Tuning a minibinder against an EF-Tu-like domain

The surface this binder covers is a patch of beta strands and loops on a translation elongation factor EF-Tu-like domain-containing protein from Virgisporangium. It offers an exposed strand edge, some hydrophobic side chains and several arginines. The structures and binding effects described here are all computed, and none has been measured.

The target sequence: MRGDHAAIVVGVGLFKRRSQELFSIPEPAAPQSAGFRLVVSDVFVIAQRGTVVTGTVEAGVLAMGARVTIERAGRPPLTAEVAAIEMVRRTVRSAAAGDSIGLLFKGLARGEVTAGDVVRT

The 63-residue starting binder: QTIIVETSDGIYVLDGEVEVTDPDGETYYEATFRREADNALANAEAYYDPDDELVIQFPPWRQ

The two are predicted to dock like this:
């Protein structure tokens, strides 16, 4: 059972405040999240919590709190902060190539991301 | 704790969960969601994280 699921993690740890309201949180350069690439498989919106995108990491490493670019076909790219990284039955602080994960974004509406979009740094 | 999840297949509301113990003795929950449009049911695994928040996982076959 365990490890057989390319499970989509929906849900989050406790988020008392929006990280984006802090606005001055430094955007990581290369050391914490470099070369990250994930193609979005599914999108879920959890009311009052945020939007989760799922996929398998194709390349690079991503740490919680990193700012990412979401490339969207036919629309301008977005920048968003990763509020949580979820794996099967656990929350993690970082993810790397080969991992199947969910990424929680606060303040990202469901219509702003779709399957096939690319999350990268 | 009310959980509403918007998916590509519609809006699902948490309808209930039951605790399950796997063969290794670890506990988790089987959560049932109900789609608002037609009351269709979907099941997902769930667990409580260290902060006692319920984390819901939709398996890929539910999409």
């Amino acid at each position: 059972m365990r490890g057989d699921h390319a499970a989509i993690v929906v849900g989050v740890g406790l988020f008392k405040r929006r990280s984006q309201e802090l606005f001055s949180i430094p955007e990581p350069a290369a050391p914490q999240s470099a070369g990250f690439r994930l193609v979005v498989s599914d999108v879920f919106v959890i009311a009052q919590r945020g939007t989760v995108v799922t996929g398998t990491v194709e390349a690079g490493v991503l740490a919680m709190g990193a700012r990412v670019t979401i490339e969207r076909a036919g629309r301008p790219p977005l920048t968003a902060e990763v509020a949580a990284i979820e794996m099967v039955r656990r929350t993690v602080r970082s993810a790397a190539a080969g991992d199947s994960i969910g990424l929680l974004f606060k303040g990202l509406a469901r219509g702003e991301v779709t399957a096939g979009d690319v999350v990268r740094t | 704790q009310t959980i509403i999840v918007e998916t590509s297949d519609g809006i699902y509301v948490l309808d209930g969960e039951v605790e399950v113990t796997d063969p290794d003795g670890e506990t988790y929950y089987e959560a049932t969601f109900r789609r608002e449009a037609d009351n269709a049911l979907a099941n997902a695994e769930a667990y409580y994280d260290p902060d006692d928040e319920l984390v819901i996982q939709f398996p890929p076959w539910r999409q």

In the starting model, binder I4 and E6 form backbone hydrogen bonds with target A47 and V45, while binder V5, T7 and F58 lie against target F44. Binder D22, Y28, E45 and Y47 gather around target R89, and binder E53 forms a salt bridge with target R49. Mutations are always in the binder, and each variant is compared with the reference, the best design up to that point.

What does E26W do in the third strand, where the glutamate makes no lasting contact with the target? The predicted effect is positive, and this variant becomes the reference. The tryptophan finds no steady partner either, but the binder shifts. Binder Y47 gains a hydrogen bond to the backbone of target T91 and binder V55 meets target R49, while binder D22 loses its salt bridge to target R89. Any benefit seems indirect, perhaps because tryptophan suits a strand better than glutamate does.

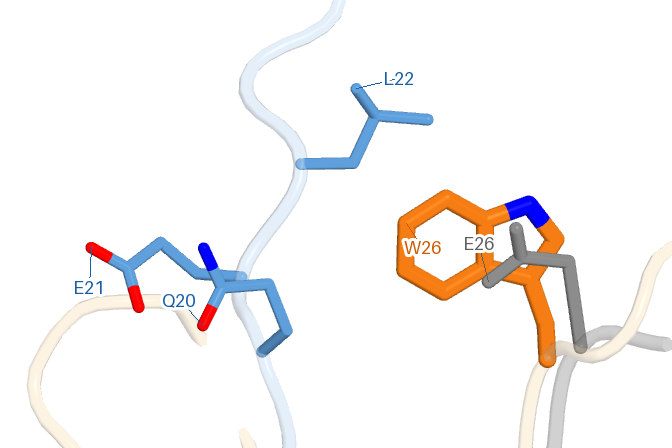
E26W near target Q20, E21 and L22, with the old binder laid onto the new pose; old side chains are gray, new ones orange and target residues blue. Here and below, any dashes link polar atoms that lie close in one sampled model; the description keeps to bonds found in a majority of the models.

How about D49N with D52E? Binder D49 only grazes target R49 and T91, and D52 has no regular partner. The predicted effect is strongly negative, and the binder can no longer be placed reliably. Removing a charge near an arginine or lengthening the other side chain could matter, but such sparse contacts do not explain it.

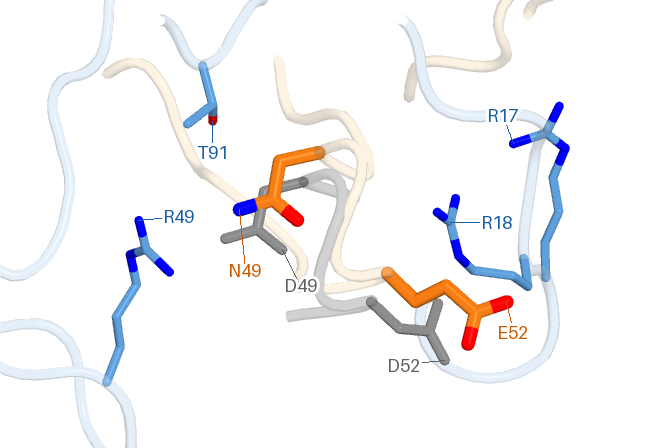
D49N and D52E overlaid on the earlier pose, with target R17, R18, R49 and T91.

What happens when E6I, Y28L and Y48I come together? Binder E6 pairs with and rests against target V45, Y28 leans on target R89, and Y48 has no steady contact. The result is a large negative predicted effect, with no dependable binding arrangement. Losing an aromatic ring beside the arginine is one possible cause among the three changes.

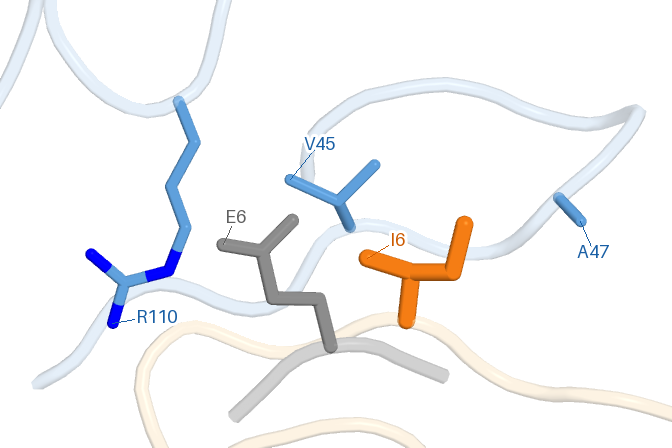
E6I overlaid on the earlier pose, with target V45, A47 and R110.

And E6M alone, at the same glutamate beside target V45? Here the predicted effect is sharply negative, and the complex is left uncertain. Methionine can make the same backbone hydrogen bond, so the loss presumably comes from the side chain, possibly its missing charge, in this particular reference.

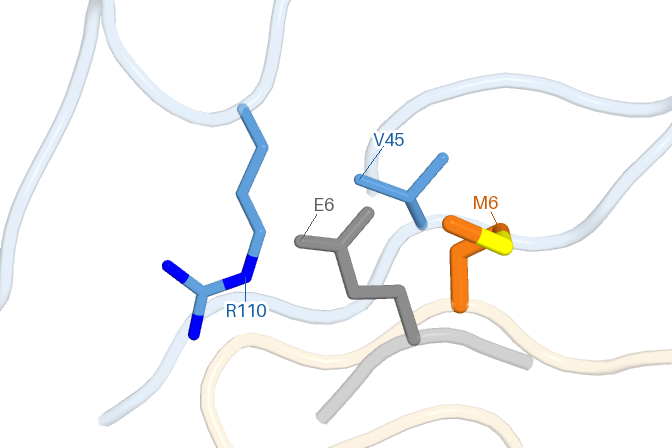
E6M overlaid on the earlier pose, beside target V45 and R110.

What follows from E6D plus A46L? The first shortens the acid beside target V45, and the second enlarges an alanine with no steady target contact. The pair has a negative predicted effect. In a shifted pose, D6 keeps the backbone bond and forms a salt bridge with target R110, but loses its side-chain contact with V45. Binder S8 gains a hydrogen bond to target D42, and L46 finds no partner. The new polar contacts may not repay the lost packing, or the leucine may be the problem.

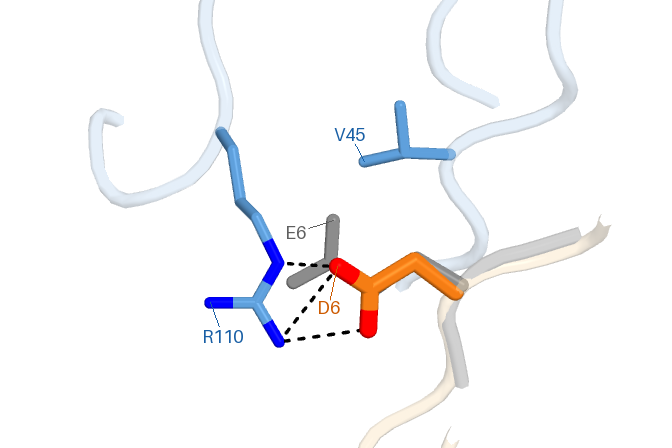
E6D with target V45 and R110.

Where do E19D and R62M lead? Binder E19 has no lasting target contact, while R62 touches target V88 and sits near the like charge of target R89. The predicted effect is heavily negative, with no trustworthy placement of the binder. Relieving that repulsion might be expected to help, but any such gain is hidden, and either mutation could be responsible.

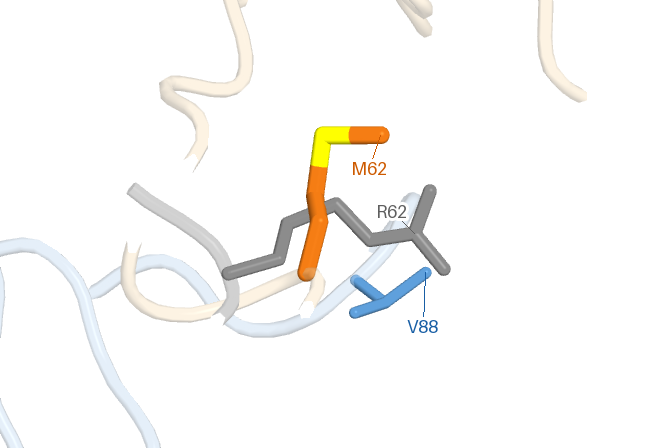
R62M overlaid on the earlier pose, beside target V88.

What comes of changing two rings with Y28H and F58Y? Binder Y28 rests on target R89, and F58 on target F44. The predicted effect is roughly neutral, and the reference stays. Neither new ring holds a steady contact. As the binder moves, its T7 leaves target F44, its E45 loses the bridge to R89, and its Y47 loses a hydrogen bond to target T91. Binder D22 and D24 now form salt bridges with R89, and W26 lies against it, so gains and losses plausibly cancel.

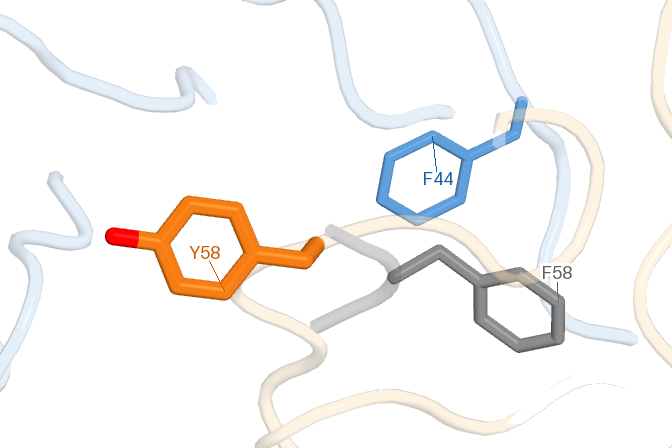
F58Y with target F44.

How does the combination of E19I, L54S and R62F fare? Binder E19 has no steady partner, L54 just brushes target R49, and R62 lies on target V88. It has a strongly negative predicted effect and yields no convincing complex. Serine could weaken the binder's fifth strand, although this variant also alters the same two positions as E19D with R62M.

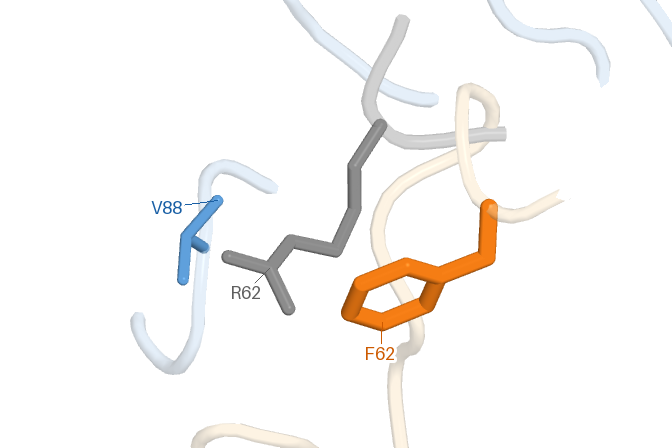
R62F overlaid on the earlier pose, beside target V88.

What does E19K do by itself, reversing a charge that has no steady target contact? The predicted effect is again strongly negative, and the binder's position is unresolved. This isolates position 19 as sensitive, though the contacts do not say why. Repulsion from an arginine-rich surface is possible, but would not account for the variant with aspartate here, so length or the accompanying mutation may matter too.

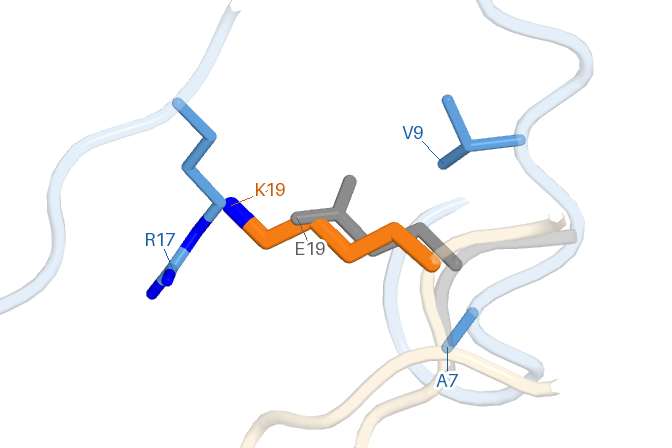
E19K overlaid on the earlier pose, with target A7, V9 and R17.

What if E19K is paired with Q57L? Unlike E19, binder Q57 engages the target, hydrogen bonding to the backbone of M87 and R89 and touching V88. The predicted effect is just as firmly negative, with no reliable pose. Leucine's side chain cannot make those bonds, but E19K alone already does such damage that the cost of Q57L is unknown.

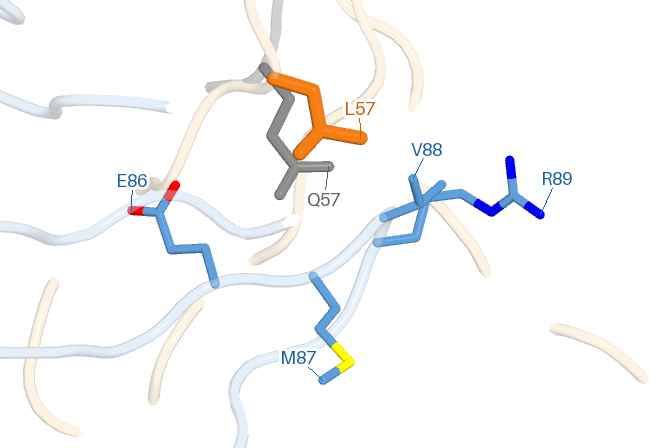
Q57L overlaid on the earlier pose, with target E86, M87, V88 and R89.

What about Y47H, I56F and Q63E? Binder Y47 lies along target R89 and R90 and hydrogen bonds to R90 and T91. Binder I56 touches target I46, and Q63 has no steady contact. Together they have a negative predicted effect. H47 keeps the arginine contacts but loses the bonds to T91, F56 still meets I46, and E63 stays unengaged. The pose shifts, costing the contacts of binder V55, Q57 and W61 with target R49, R89 and T54, respectively. Histidine's shorter reach may contribute, as may the bulkier phenylalanine.

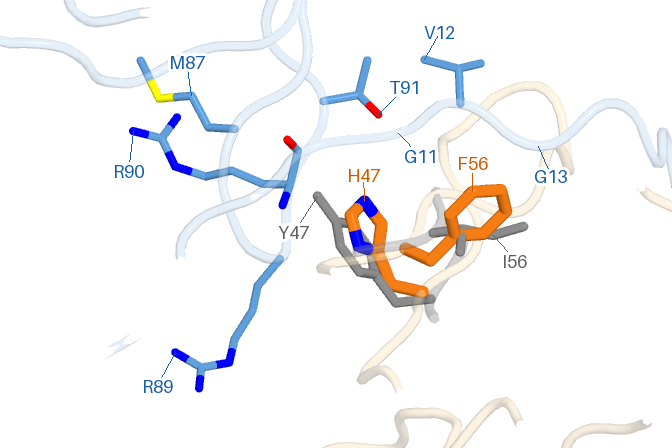
Y47H and I56F, with the old binder laid onto the new pose, near target V12, M87, R89, R90 and T91.

What does W61Y change in the binder's tail, where tryptophan covers target F44, T54, E86, M87, I101 and G102? Its predicted effect is positive, and the reference now carries it along with E26W. Tyrosine gives up F44 but keeps the other contacts, adding hydrogen bonds to the backbone of E86, M87 and G102. With the pose shifted, binder S8 bonds to target D42 and binder V55 leaves target R49. A ring with a hydroxyl appears to suit a site that mixes nonpolar surface with accessible backbone.

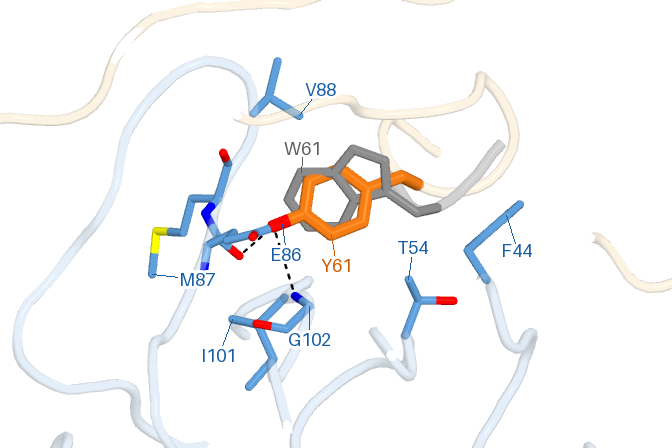
W61Y among target F44, T54, E86, M87, V88, I101 and G102.

How do W26E, Y48F and Y61R behave together? Binder W26 and Y48 have no steady partners, while Y61 occupies the site just described. The predicted effect is deeply negative, and no credible pose emerges. Replacing the well-seated ring with a flexible, charged chain is a likely cause, though the variant also undoes the helpful E26W.

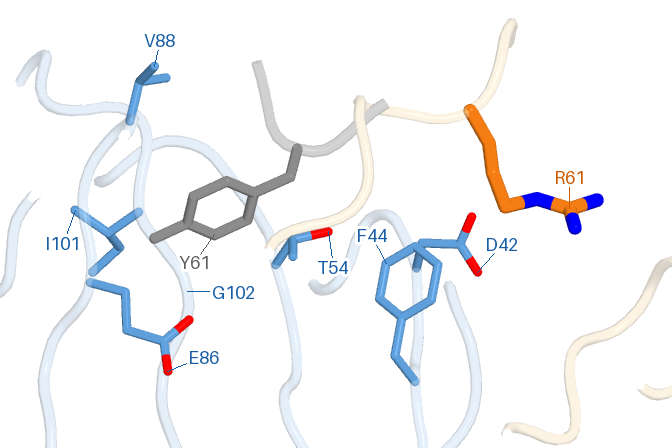
Y61R overlaid on the earlier pose, with target D42, F44, T54, E86 and G102.

What happens with E6M and I11T? Binder E6 still pairs with and touches target V45, and I11 has no lasting target contact. The predicted effect is positive, so both mutations join the reference. M6 keeps the V45 contacts and also lies against target R110. The pose shifts, bringing binder Q63 onto target V88, while binder S8 loses target D42 and Y61 loses target I101. T11 has no steady partner. Since E6M was harmful earlier, its effect seems to depend on context, and I11T, W61Y or both could make the difference.

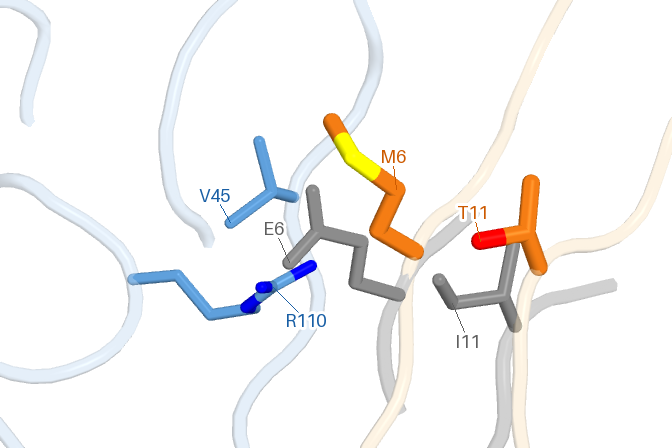
E6M and I11T, shown with target V45 and R110.

What is the effect of W26E with E36R, when neither original residue holds a steady target contact? The predicted effect is strongly negative, and the complex becomes uncertain. Contacts offer no explanation, although the strand loses its tryptophan and a binder loop gains positive charge.

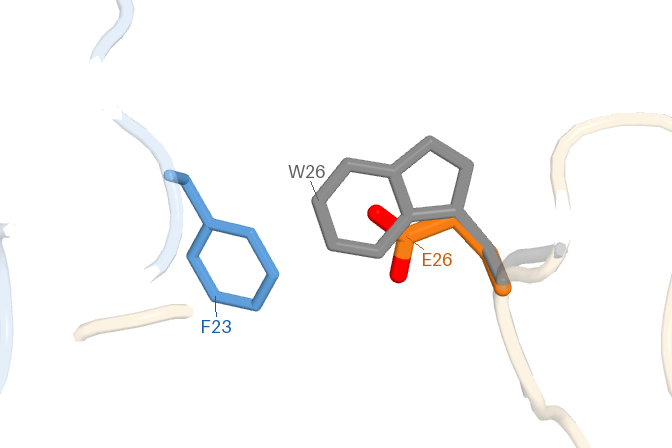
W26E overlaid on the earlier pose, near target F23.

And W26E with D22T, again at residues without lasting contacts in the reference? This pair also has a large negative predicted effect, leaving no dependable pose. All three variants that restore E26 fare badly, which suggests the tryptophan matters. Each carries other mutations, however, and the starting binder has a modelled pose with glutamate there.

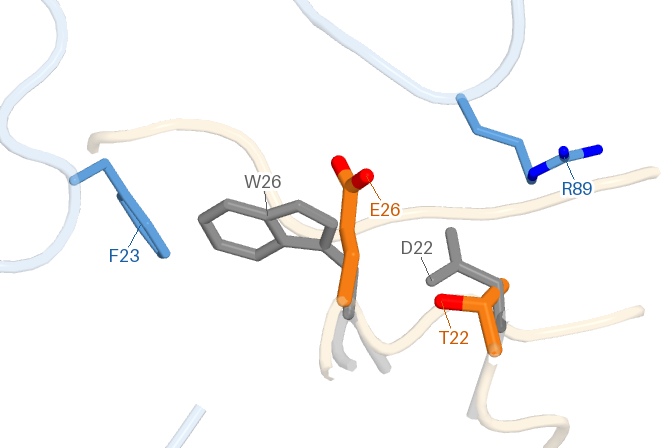
W26E and D22T overlaid on the earlier pose, with target F23 and R89.

What do E17Q, T27I and Y48F do, at three strand positions with no steady target contact? The predicted effect is positive, and all three enter the reference. Binder Q17 now touches target F15, and binder F48 lies against target F15, K16 and R17. Binder I27 meets target R18 and Q20, with a backbone hydrogen bond to Q20. Less charged, more hydrophobic side chains probably help this target loop settle against the binder, but no single mutation can take the credit.

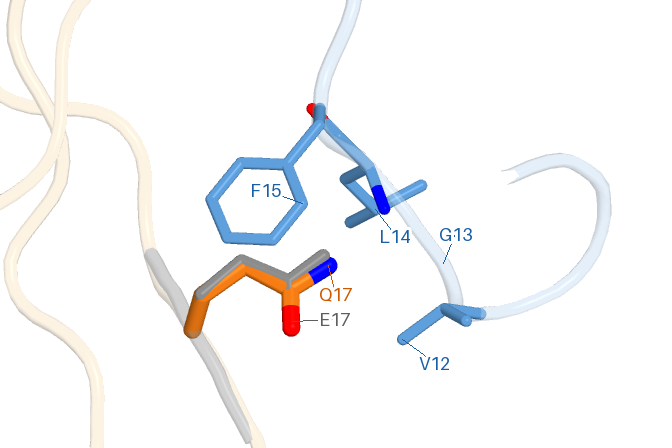
E17Q, with the old binder laid onto the new pose, near target V12, G13, L14 and F15.

What does Y61K do? In this reference the tyrosine touches target F44, T54, E86, M87, V88 and G102, and hydrogen bonds to E86. The predicted effect is strongly negative. Lysine leaves that site for a salt bridge with target D42, and the binder shifts. Binder V5, T7 and E53 gain contacts with target I46, F44 and K106, respectively, while binder D52 loses target R17. These gains apparently cannot replace a seated ring, which also fits the Y61R result.

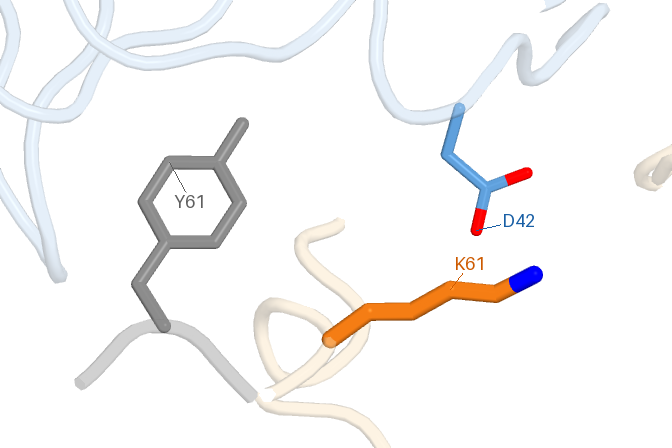
Y61K, with the old binder laid onto the new pose, beside target D42.

The best design overall carries E6M, I11T, E17Q, E26W, T27I, Y48F and W61Y. It is predicted to be far better than the start, and its modelled interface is a confident one.

Its sequence: QTIIVMTSDGTYVLDGQVEVTDPDGWIYYEATFRREADNALANAEAYFDPDDELVIQFPPYRQ

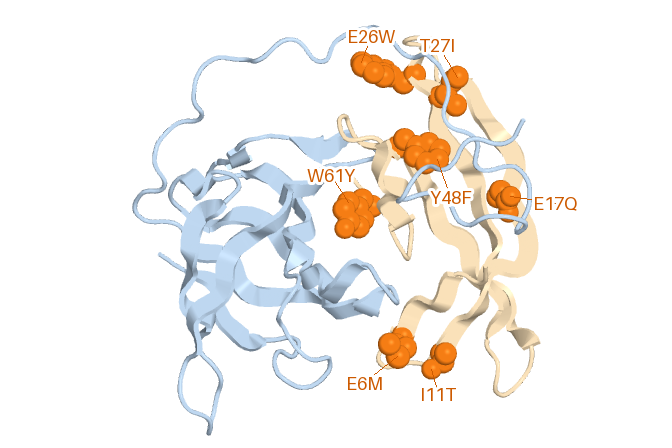
The final complex, with the target pale blue, the binder pale orange and side chains that differ from the start as orange spheres.

The predictions favor a binder that pairs its first strand with target V45 and A47 and covers target F44 with hydrophobic residues such as V5 and F58. Methionine fits at binder position 6, though only in the later background. Position 61 favors an aromatic ring, with tyrosine ahead of tryptophan. Around target M87 through T91, the best model keeps binder Y47 and Q57 for hydrogen bonds, and Y28 and E45 against R89.

On the target loop from F15 to L22, the predictions favor largely hydrophobic cover. Binder I3, L14, Q17, Y29, A46, F48 and L54 surround target F15, binder I27 meets target R18 and Q20, and binder W26 reaches target L22. Acids complete the interface, with binder E19, D52 and E53 bridging to target R18, R17 and R49, respectively.

The clearest things to avoid are lysine at binder position 19 or 61 and, less certainly, a return to glutamate at 26. In these predictions a new salt bridge does not guarantee a gain, and a residue with no steady contact is not necessarily free to change.